Interviewer: What is the target?

Designer: A phage protein from Muldoonvirus, possibly just one domain of it.

Interviewer: And the site?

Designer: A mostly helical surface with aromatic and charged side chains. The structures and binding effects we discuss all come from computation, with nothing measured.

Interviewer: The target sequence is: MEILEGIKLRNKTRAELEVHLKEIHRECAARWVDLKDGNFSSVSYAQYQKLKKYHELVKSVLTHKEHTGQR

The starting binder, a nanobody numbered sequentially along its chain, is: QVQLQESGGGLVQPGGSLRLSCAASGFPVSFVTMGWFRQAPGKEREFVAASYSFDDTTNYADSVKGRFTISTDNAKNTVYLQMNSLNSGDTAVYYCAAGPPQPDVGVRPSEYDYWGQGTQVTVSS

A model of the two together, with the target as the first chain:
């Protein structure tokens, strides 16, 4: 999954951003597999923190579009 | 080592309140779906509540909605179940469970990989 800059995210539609949120959740599920295999390392934690920050950004862009009526 | 330890069960009067705790080790509770299930004697394990704290999603069984609240304390790595307005139908062993982070918070026991030992809640007149 590619991490997009805020400008590129703002150019996405609400529907496209909702799909992107689902992609982020699928990536988080891969970190759960790492935990089950005993591989939950500092690298996996750093990846989770990046995904969490990115999820917050995507969600804030989506919320702004919803509040302003944008597509 | 993933471990879940429930506590806070006990005997309570109808209409009373009780708070269950689930202390987790081996993973941050903010990474996963945390759930509460219960099982009364002779019945199947039943969904109670779940939290996907990654995006603050929660879900409740209809029978407990408005009476029970799931919450987390990330500093203590602990998940709580606040149970209010208890009745005899709430008598059961309550289990804490951990499963994968999902966009739809899981209601099926098969979706959870780690389970606590259970804590007994008894509501008696």
């Amino acid at each position: 999954m590619e991490i997009l800059e805020g400008i590129k995210l703002r150019n996405k539609t609400r529907a496209e951003l909702e799909v992107h949120l689902k992609e982020i959740h699928r990536e988080c599920a891969a970190r759960w597999v790492d935990l089950k295999d005993g591989n939950f390392s500092s690298v996996s934690y750093a990846q989770y923190q990046k995904l969490k920050k990115y999820h917050e950004l995507v969600k804030s862009v989506l919320t702004h579009k919803e509040h302003t009526g944008q597509r | 080592q993933v471990q879940l330890q429930e506590s806070g069960g006990g005997l309570v009067q109808p209409g009373g309140s009780l708070r269950l705790s689930c202390a987790a080790s081996g993973f941050p509770v903010s990474f996963v779906t945390m759930g509460w299930f219960r099982q009364a004697p002779g019945k199947e394990r039943e969904f109670v509540a779940a939290s996907y704290s990654f995006d603050d999603t929660t879900n409740y069984a209809d029978s407990v909605k408005g009476r029970f609240t799931i919450s987390t304390d990330n500093a203590k790595n602990t998940v709580y179940l606040q149970m209010n307005s208890l009745n005899s139908g709430d008598t059961a062993v309550y289990y804490c469970a951990a499963g994968p982070p999902q966009p739809d918070v899981g209601v099926r026991p098969s979706e959870y990989d780690y389970w606590g030992q259970g804590t007994q809640v008894t509501v008696s007149s």

Trial 1 edits the binder with S30->R, F54->W, P103->D and Y114->I. What happens?

Designer: The start has no reliable pose, so the old contacts are unknown. The variant is expected to be a weaker binder. It also lacks a pose, and no single edit can be blamed.

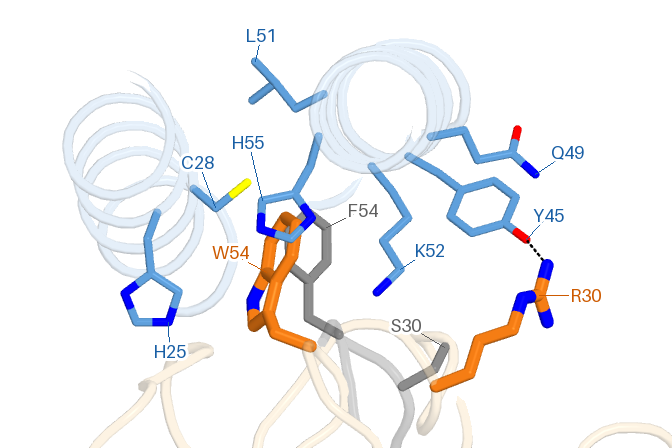
F54->W and S30->R with target H25, Y45, K52 and H55, old side chains in gray, new in orange and target residues in blue. These views use one predicted model apiece and draw its polar contacts as dashes; the text follows the consensus of the predictions, so the two can differ.

Interviewer: Trial 2 combines S30->R, D55->N, G99->L and Y114->M.

Designer: Again the old residues have no known partners. We expect a weaker binder, with no dependable placement to explain why. The start remains the current lead.

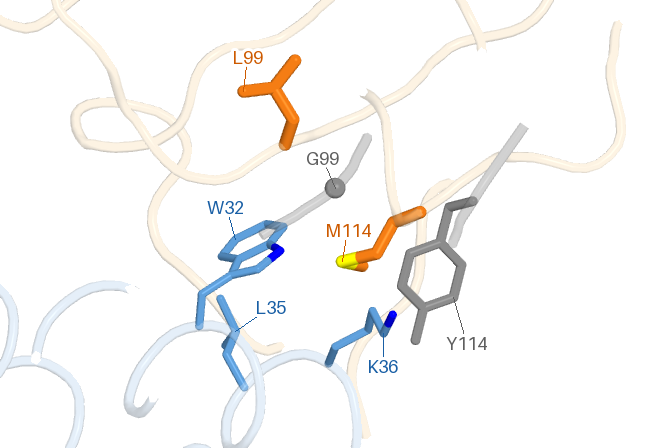
Y114->M and G99->L with target W32, L35 and K36.

Interviewer: What about G99->D alone, in trial 3?

Designer: That glycine in CDR3, the third binding loop, has no established contacts. This too is expected to bind more weakly. Aspartate restricts the backbone and adds charge, but without a pose either explanation is a guess.

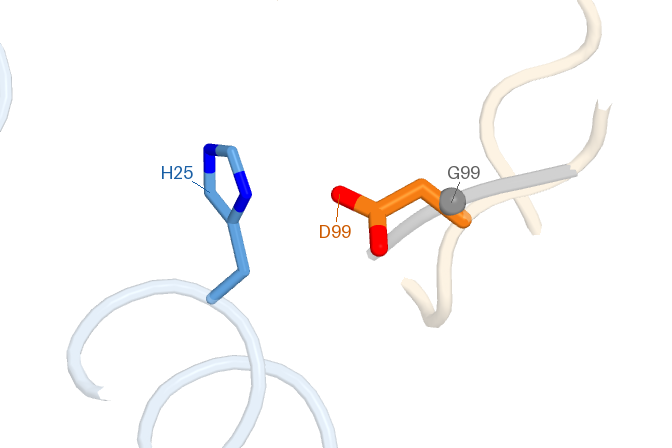
G99->D with target H25, the old binder laid onto the new pose.

Interviewer: Trial 4 tries D55->E in CDR2.

Designer: The aspartate's partners are unknown, and predicted binding stays about the same. The longer glutamate forms a salt bridge with target K59, apparently for little net benefit, so we keep the start.

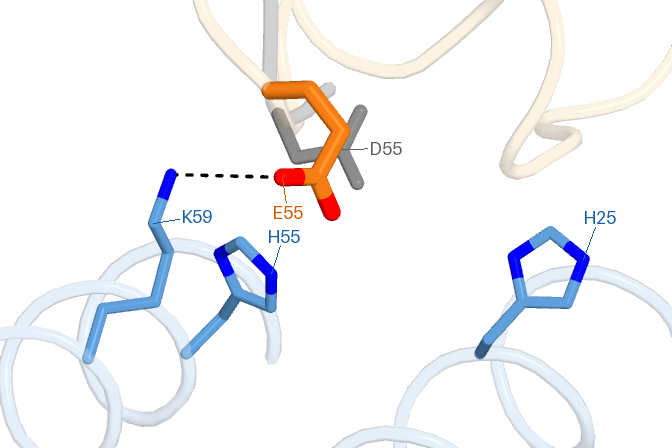
D55->E with target H25, H55 and K59.

Interviewer: And trial 5, P103->D by itself?

Designer: This CDR3 proline cannot be placed against the target either. With aspartate, the design is expected to be a stronger binder and becomes the current lead. D103 only grazes target H25, which hardly explains the gain. Removing proline's constraint may help the loop settle.

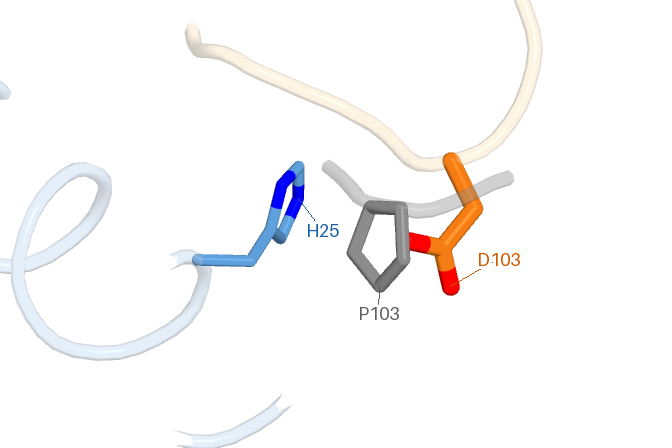
P103->D with target H25.

Interviewer: Trial 6 is D113->W. What does the aspartate do?

Designer: From CDR3, it lies against target W32 and K36, hydrogen-bonding to the first and forming a salt bridge with the second. The variant is expected to be a far weaker binder. No reliable pose remains, probably because tryptophan adds bulk and cannot replace the acid's polar pairings.

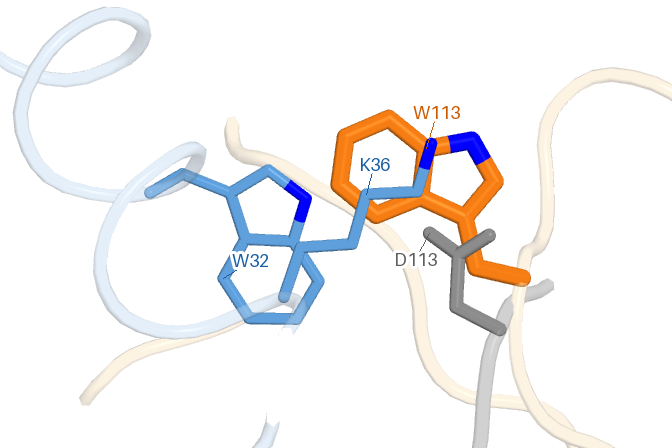
D113->W with target W32 and K36.

Interviewer: Trial 7 moves to CDR1 with P28->S.

Designer: The proline rests against target F40 and Y45. Much weaker binding is predicted, and the placement becomes uncertain. Serine likely gives up both nonpolar contact with those rings and proline's stiffening of the loop.

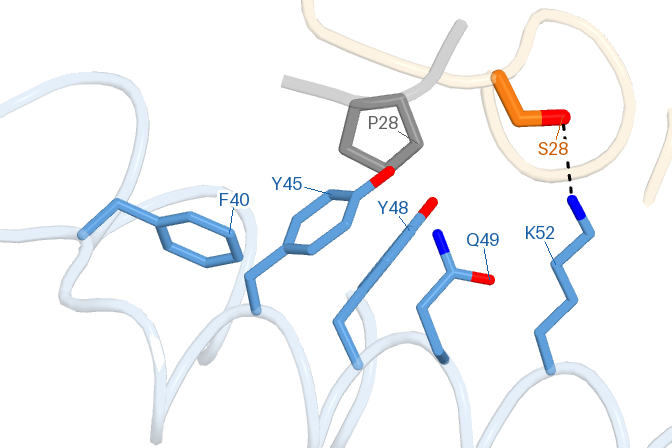
P28->S with target F40, Y45 and Y48.

Interviewer: How does F54->L fare in trial 8?

Designer: This CDR2 phenylalanine sits among target C28, Y48, K52 and H55. The edit yields what is expected to be a far stronger binder, now the current lead. Leucine keeps those neighbors, while binder S53 gains a backbone hydrogen bond to target Y48 and binder D103 gains hydrogen bonds to target H25 and H55. A smaller hydrophobic side chain may let the loops seat better.

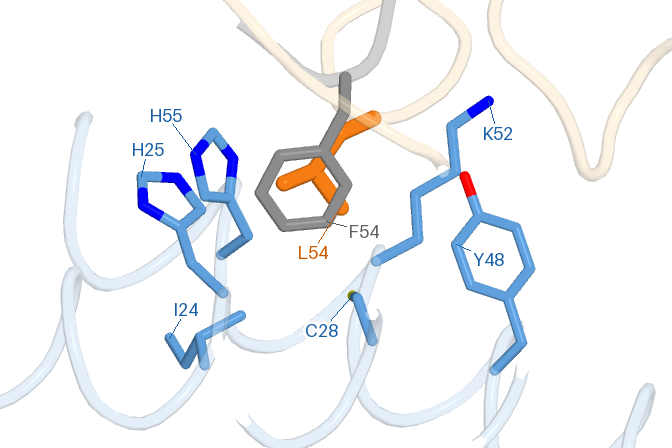
F54->L with target C28, Y48, K52 and H55.

Interviewer: Trial 9 applies D55->E to this new lead.

Designer: Here the aspartate just brushes target H55. This time we expect a far weaker binder. Glutamate skims target H25 and H55, and the pose shifts. Binder P28 picks up target Y48, binder F31 trades target R31 and W32 for C28 and K52, and binder S30 loses its hydrogen bond to target Y45. That disturbance of CDR1 may be the cost in this background.

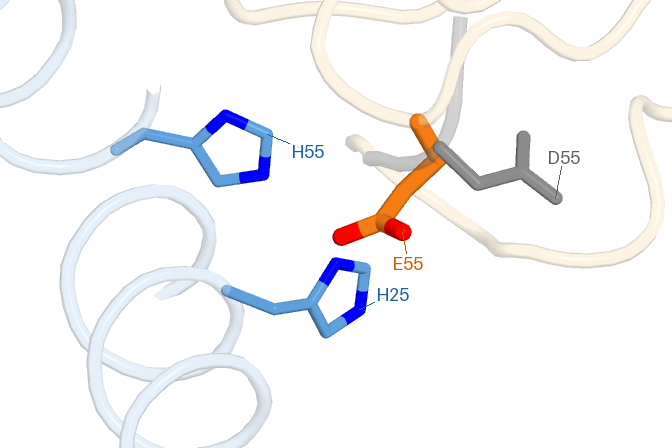
D55->E with target H25 and H55, the old binder laid onto the new pose.

Interviewer: What does F31->W do in trial 10?

Designer: The CDR1 phenylalanine nestles among target R31, W32, L35, F40, Y45 and Y48. Its replacement is expected to make a much weaker binder. The pose is no longer trustworthy, suggesting that the larger ring does not fit this pocket.

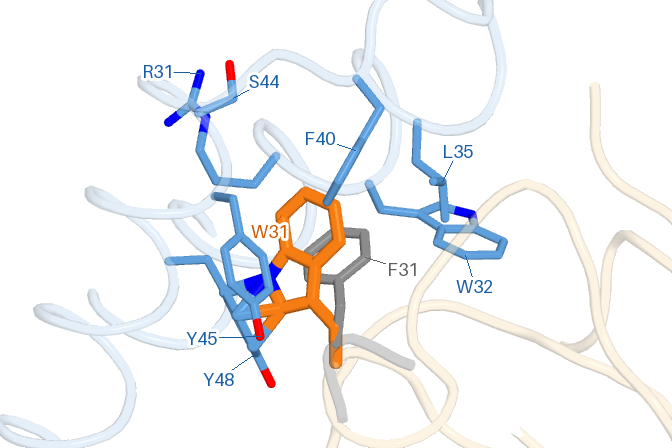
F31->W with target R31, W32, L35, F40, Y45 and Y48.

Interviewer: Trial 11 changes its neighbor, S30->V.

Designer: The serine hydrogen-bonds to target Y45. Predicted binding falls sharply. Valine still touches that tyrosine but has no hydroxyl, so the hydrogen bond seems to matter more than nonpolar contact.

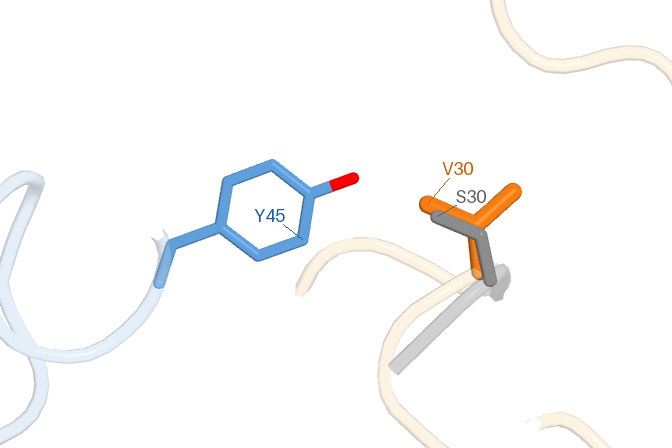
S30->V with target Y45.

Interviewer: And P100->I, in trial 12?

Designer: This CDR3 proline leans on target W32. A far weaker binder is expected, and no clear pose emerges. Isoleucine is also nonpolar, so its extra size may be the trouble, though no contacts confirm that.

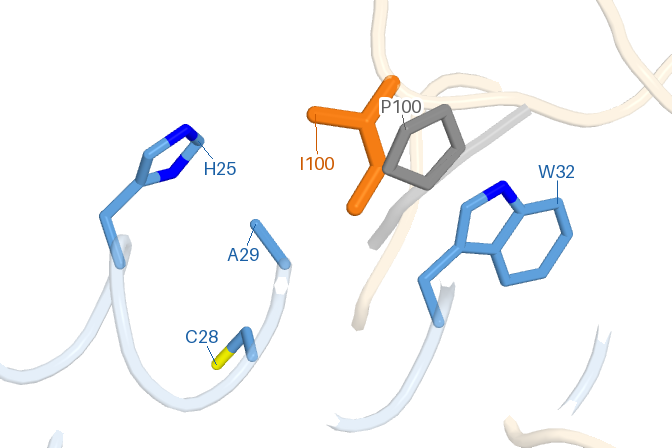
P100->I with target H25, C28, A29 and W32.

Interviewer: Trial 13 tries F31->V.

Designer: That removes the ring from the pocket lined by target W32, F40, Y45 and their neighbors. The design is expected to bind far more weakly and cannot be reliably placed. Valine probably leaves a cavity. Together with the tryptophan result, this suggests a close match to phenylalanine's size.

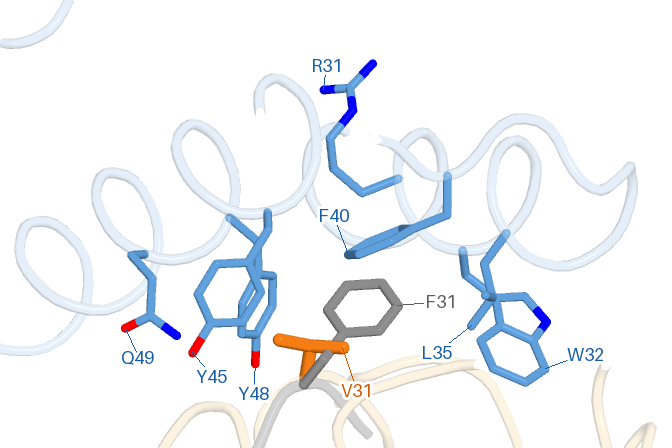
F31->V with target R31, W32, L35, F40, Y45 and Y48.

Interviewer: Trial 14 combines V32->P, D55->E, P100->V and Q102->Y.

Designer: Binder V32, in CDR1, and P100 both contact target W32. Binder D55 grazes target H55, and Q102, in CDR3, has no steady partner. The combination is expected to be a stronger binder, and the whole set enters the current lead.

Binder P32 and V100 retain target W32, E55 brushes target H25 and H55, and Y102 now lies against target H25 and C28. There are costs: binder S53 loses its backbone bond to target Y48, P101 loses target C28, and D103 loses its bond to target H25. Binder D56 also approaches the like-charged target E56.

Interviewer: Which edit earns the credit?

Designer: We cannot tell. The tyrosine's added contact is plausible, but it is never tried alone. D55->E by itself is predicted to hurt the same parent, so its effect is either outweighed or changed by its companions.

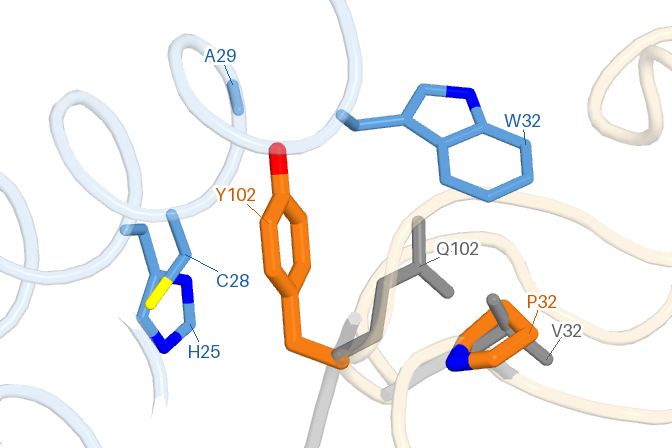
Q102->Y and V32->P with target H25, C28, A29 and W32.

Interviewer: Trial 15 is S53->L, in CDR2.

Designer: The serine hydrogen-bonds to target Y48 and makes a backbone hydrogen bond with target K52. With leucine, expect a far weaker binder. The pose becomes unreliable, perhaps because leucine lacks the hydroxyl and crowds a close polar contact.

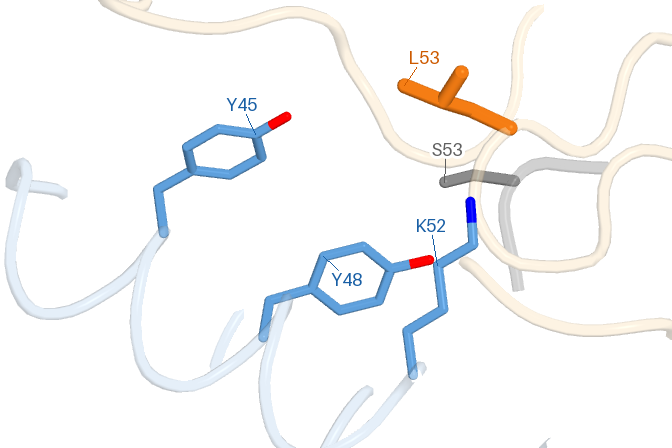
S53->L with target Y45, Y48 and K52, the variant laid onto the earlier design's pose.

Interviewer: Trial 16 brings G26->K, S30->I, V100->Y and P101->G.

Designer: G26, in CDR1, lightly touches target L35 and F40, and S30 bonds to target Y45. V100 and P101 rest on target W32 and Y48, respectively. The prediction is a much weaker binder, with no settled pose. Losing the serine hydroxyl and enlarging position 100 echo earlier setbacks, but the effects cannot be separated.

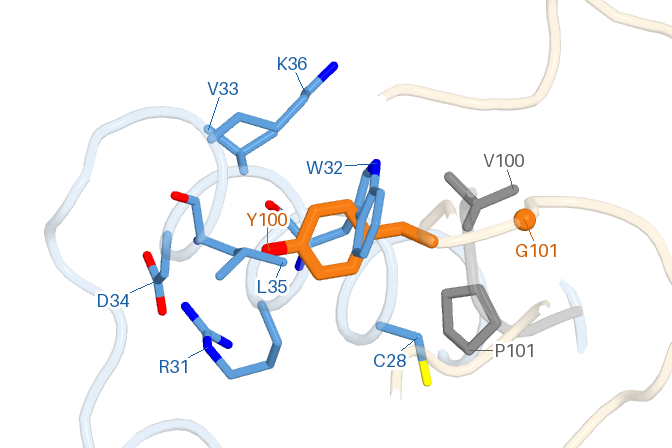
V100->Y and P101->G with target C28, R31, W32 and L35, the variant laid onto the earlier design's pose.

Interviewer: What about D113->E, in trial 17?

Designer: The aspartate still contacts target W32 and K36, with its hydrogen bond and salt bridge. The variant is expected to be a far weaker binder. Glutamate preserves both polar links but no longer lies snugly against W32. That seems a small change for such a drop, though it suggests that length matters as well as charge.

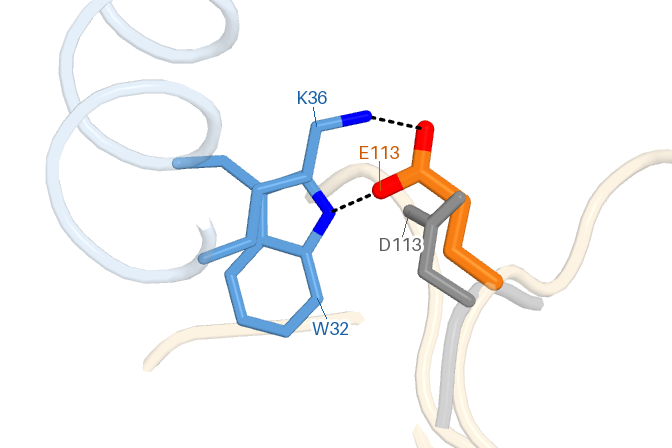
D113->E with target W32 and K36.

Interviewer: Trial 18 makes F27->W, in CDR1.

Designer: The phenylalanine sits against target L35. Binding is predicted to weaken greatly, and the model finds no convincing pose. The bigger ring may crowd that contact or reshape the loop.

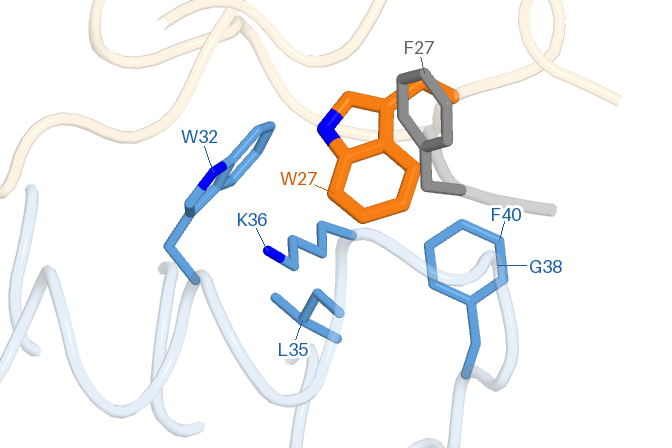
F27->W with target W32, L35, K36 and F40.

Interviewer: Which design comes out best overall?

Designer: The one from trial 14, carrying V32->P, F54->L, D55->E, P100->V, Q102->Y and P103->D. It has a confidently modelled interface and is expected to be a far stronger binder than the start.

Its sequence is: QVQLQESGGGLVQPGGSLRLSCAASGFPVSFPTMGWFRQAPGKEREFVAASYSLEDTTNYADSVKGRFTISTDNAKNTVYLQMNSLNSGDTAVYYCAAGVPYDDVGVRPSEYDYWGQGTQVTVSS

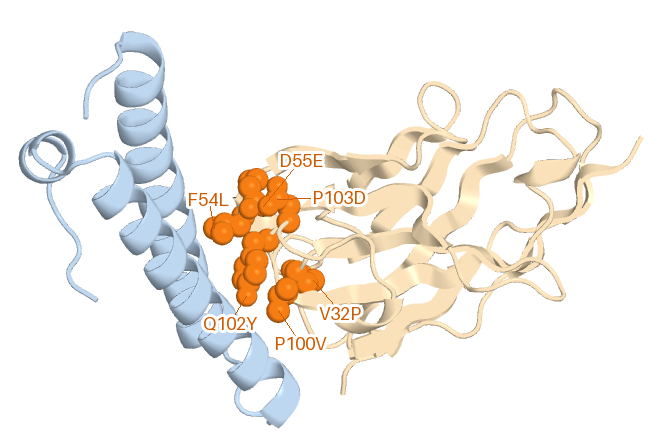
The whole final complex, with the target pale blue, the binder pale orange and side chains that differ from the start as orange spheres.

Interviewer: So what does this target want from a binder?

Designer: The predictions favor closely fitted nonpolar side chains on its aromatic patch. That means phenylalanine at binder position 31 for the pocket around target W32, F40, Y45 and Y48, phenylalanine at 27 against target L35, and proline at 28 against target F40 and Y45. At binder position 54, leucine is preferred to phenylalanine.

They also favor short polar residues: serine at 30 for target Y45, serine at 53 for target Y48, and aspartate at 113 for target W32 and K36. Aspartate beats proline at 103, although its contacts do not explain why. Binder P32, V100 and Y102 are supported only as a set with E55.

Avoid tryptophan at binder positions 27, 31 and 113, shrinking F31, replacing those serines with hydrophobic residues, or lengthening D113. Even edits that preserve charge or aromatic character can be costly in these predictions when the size changes.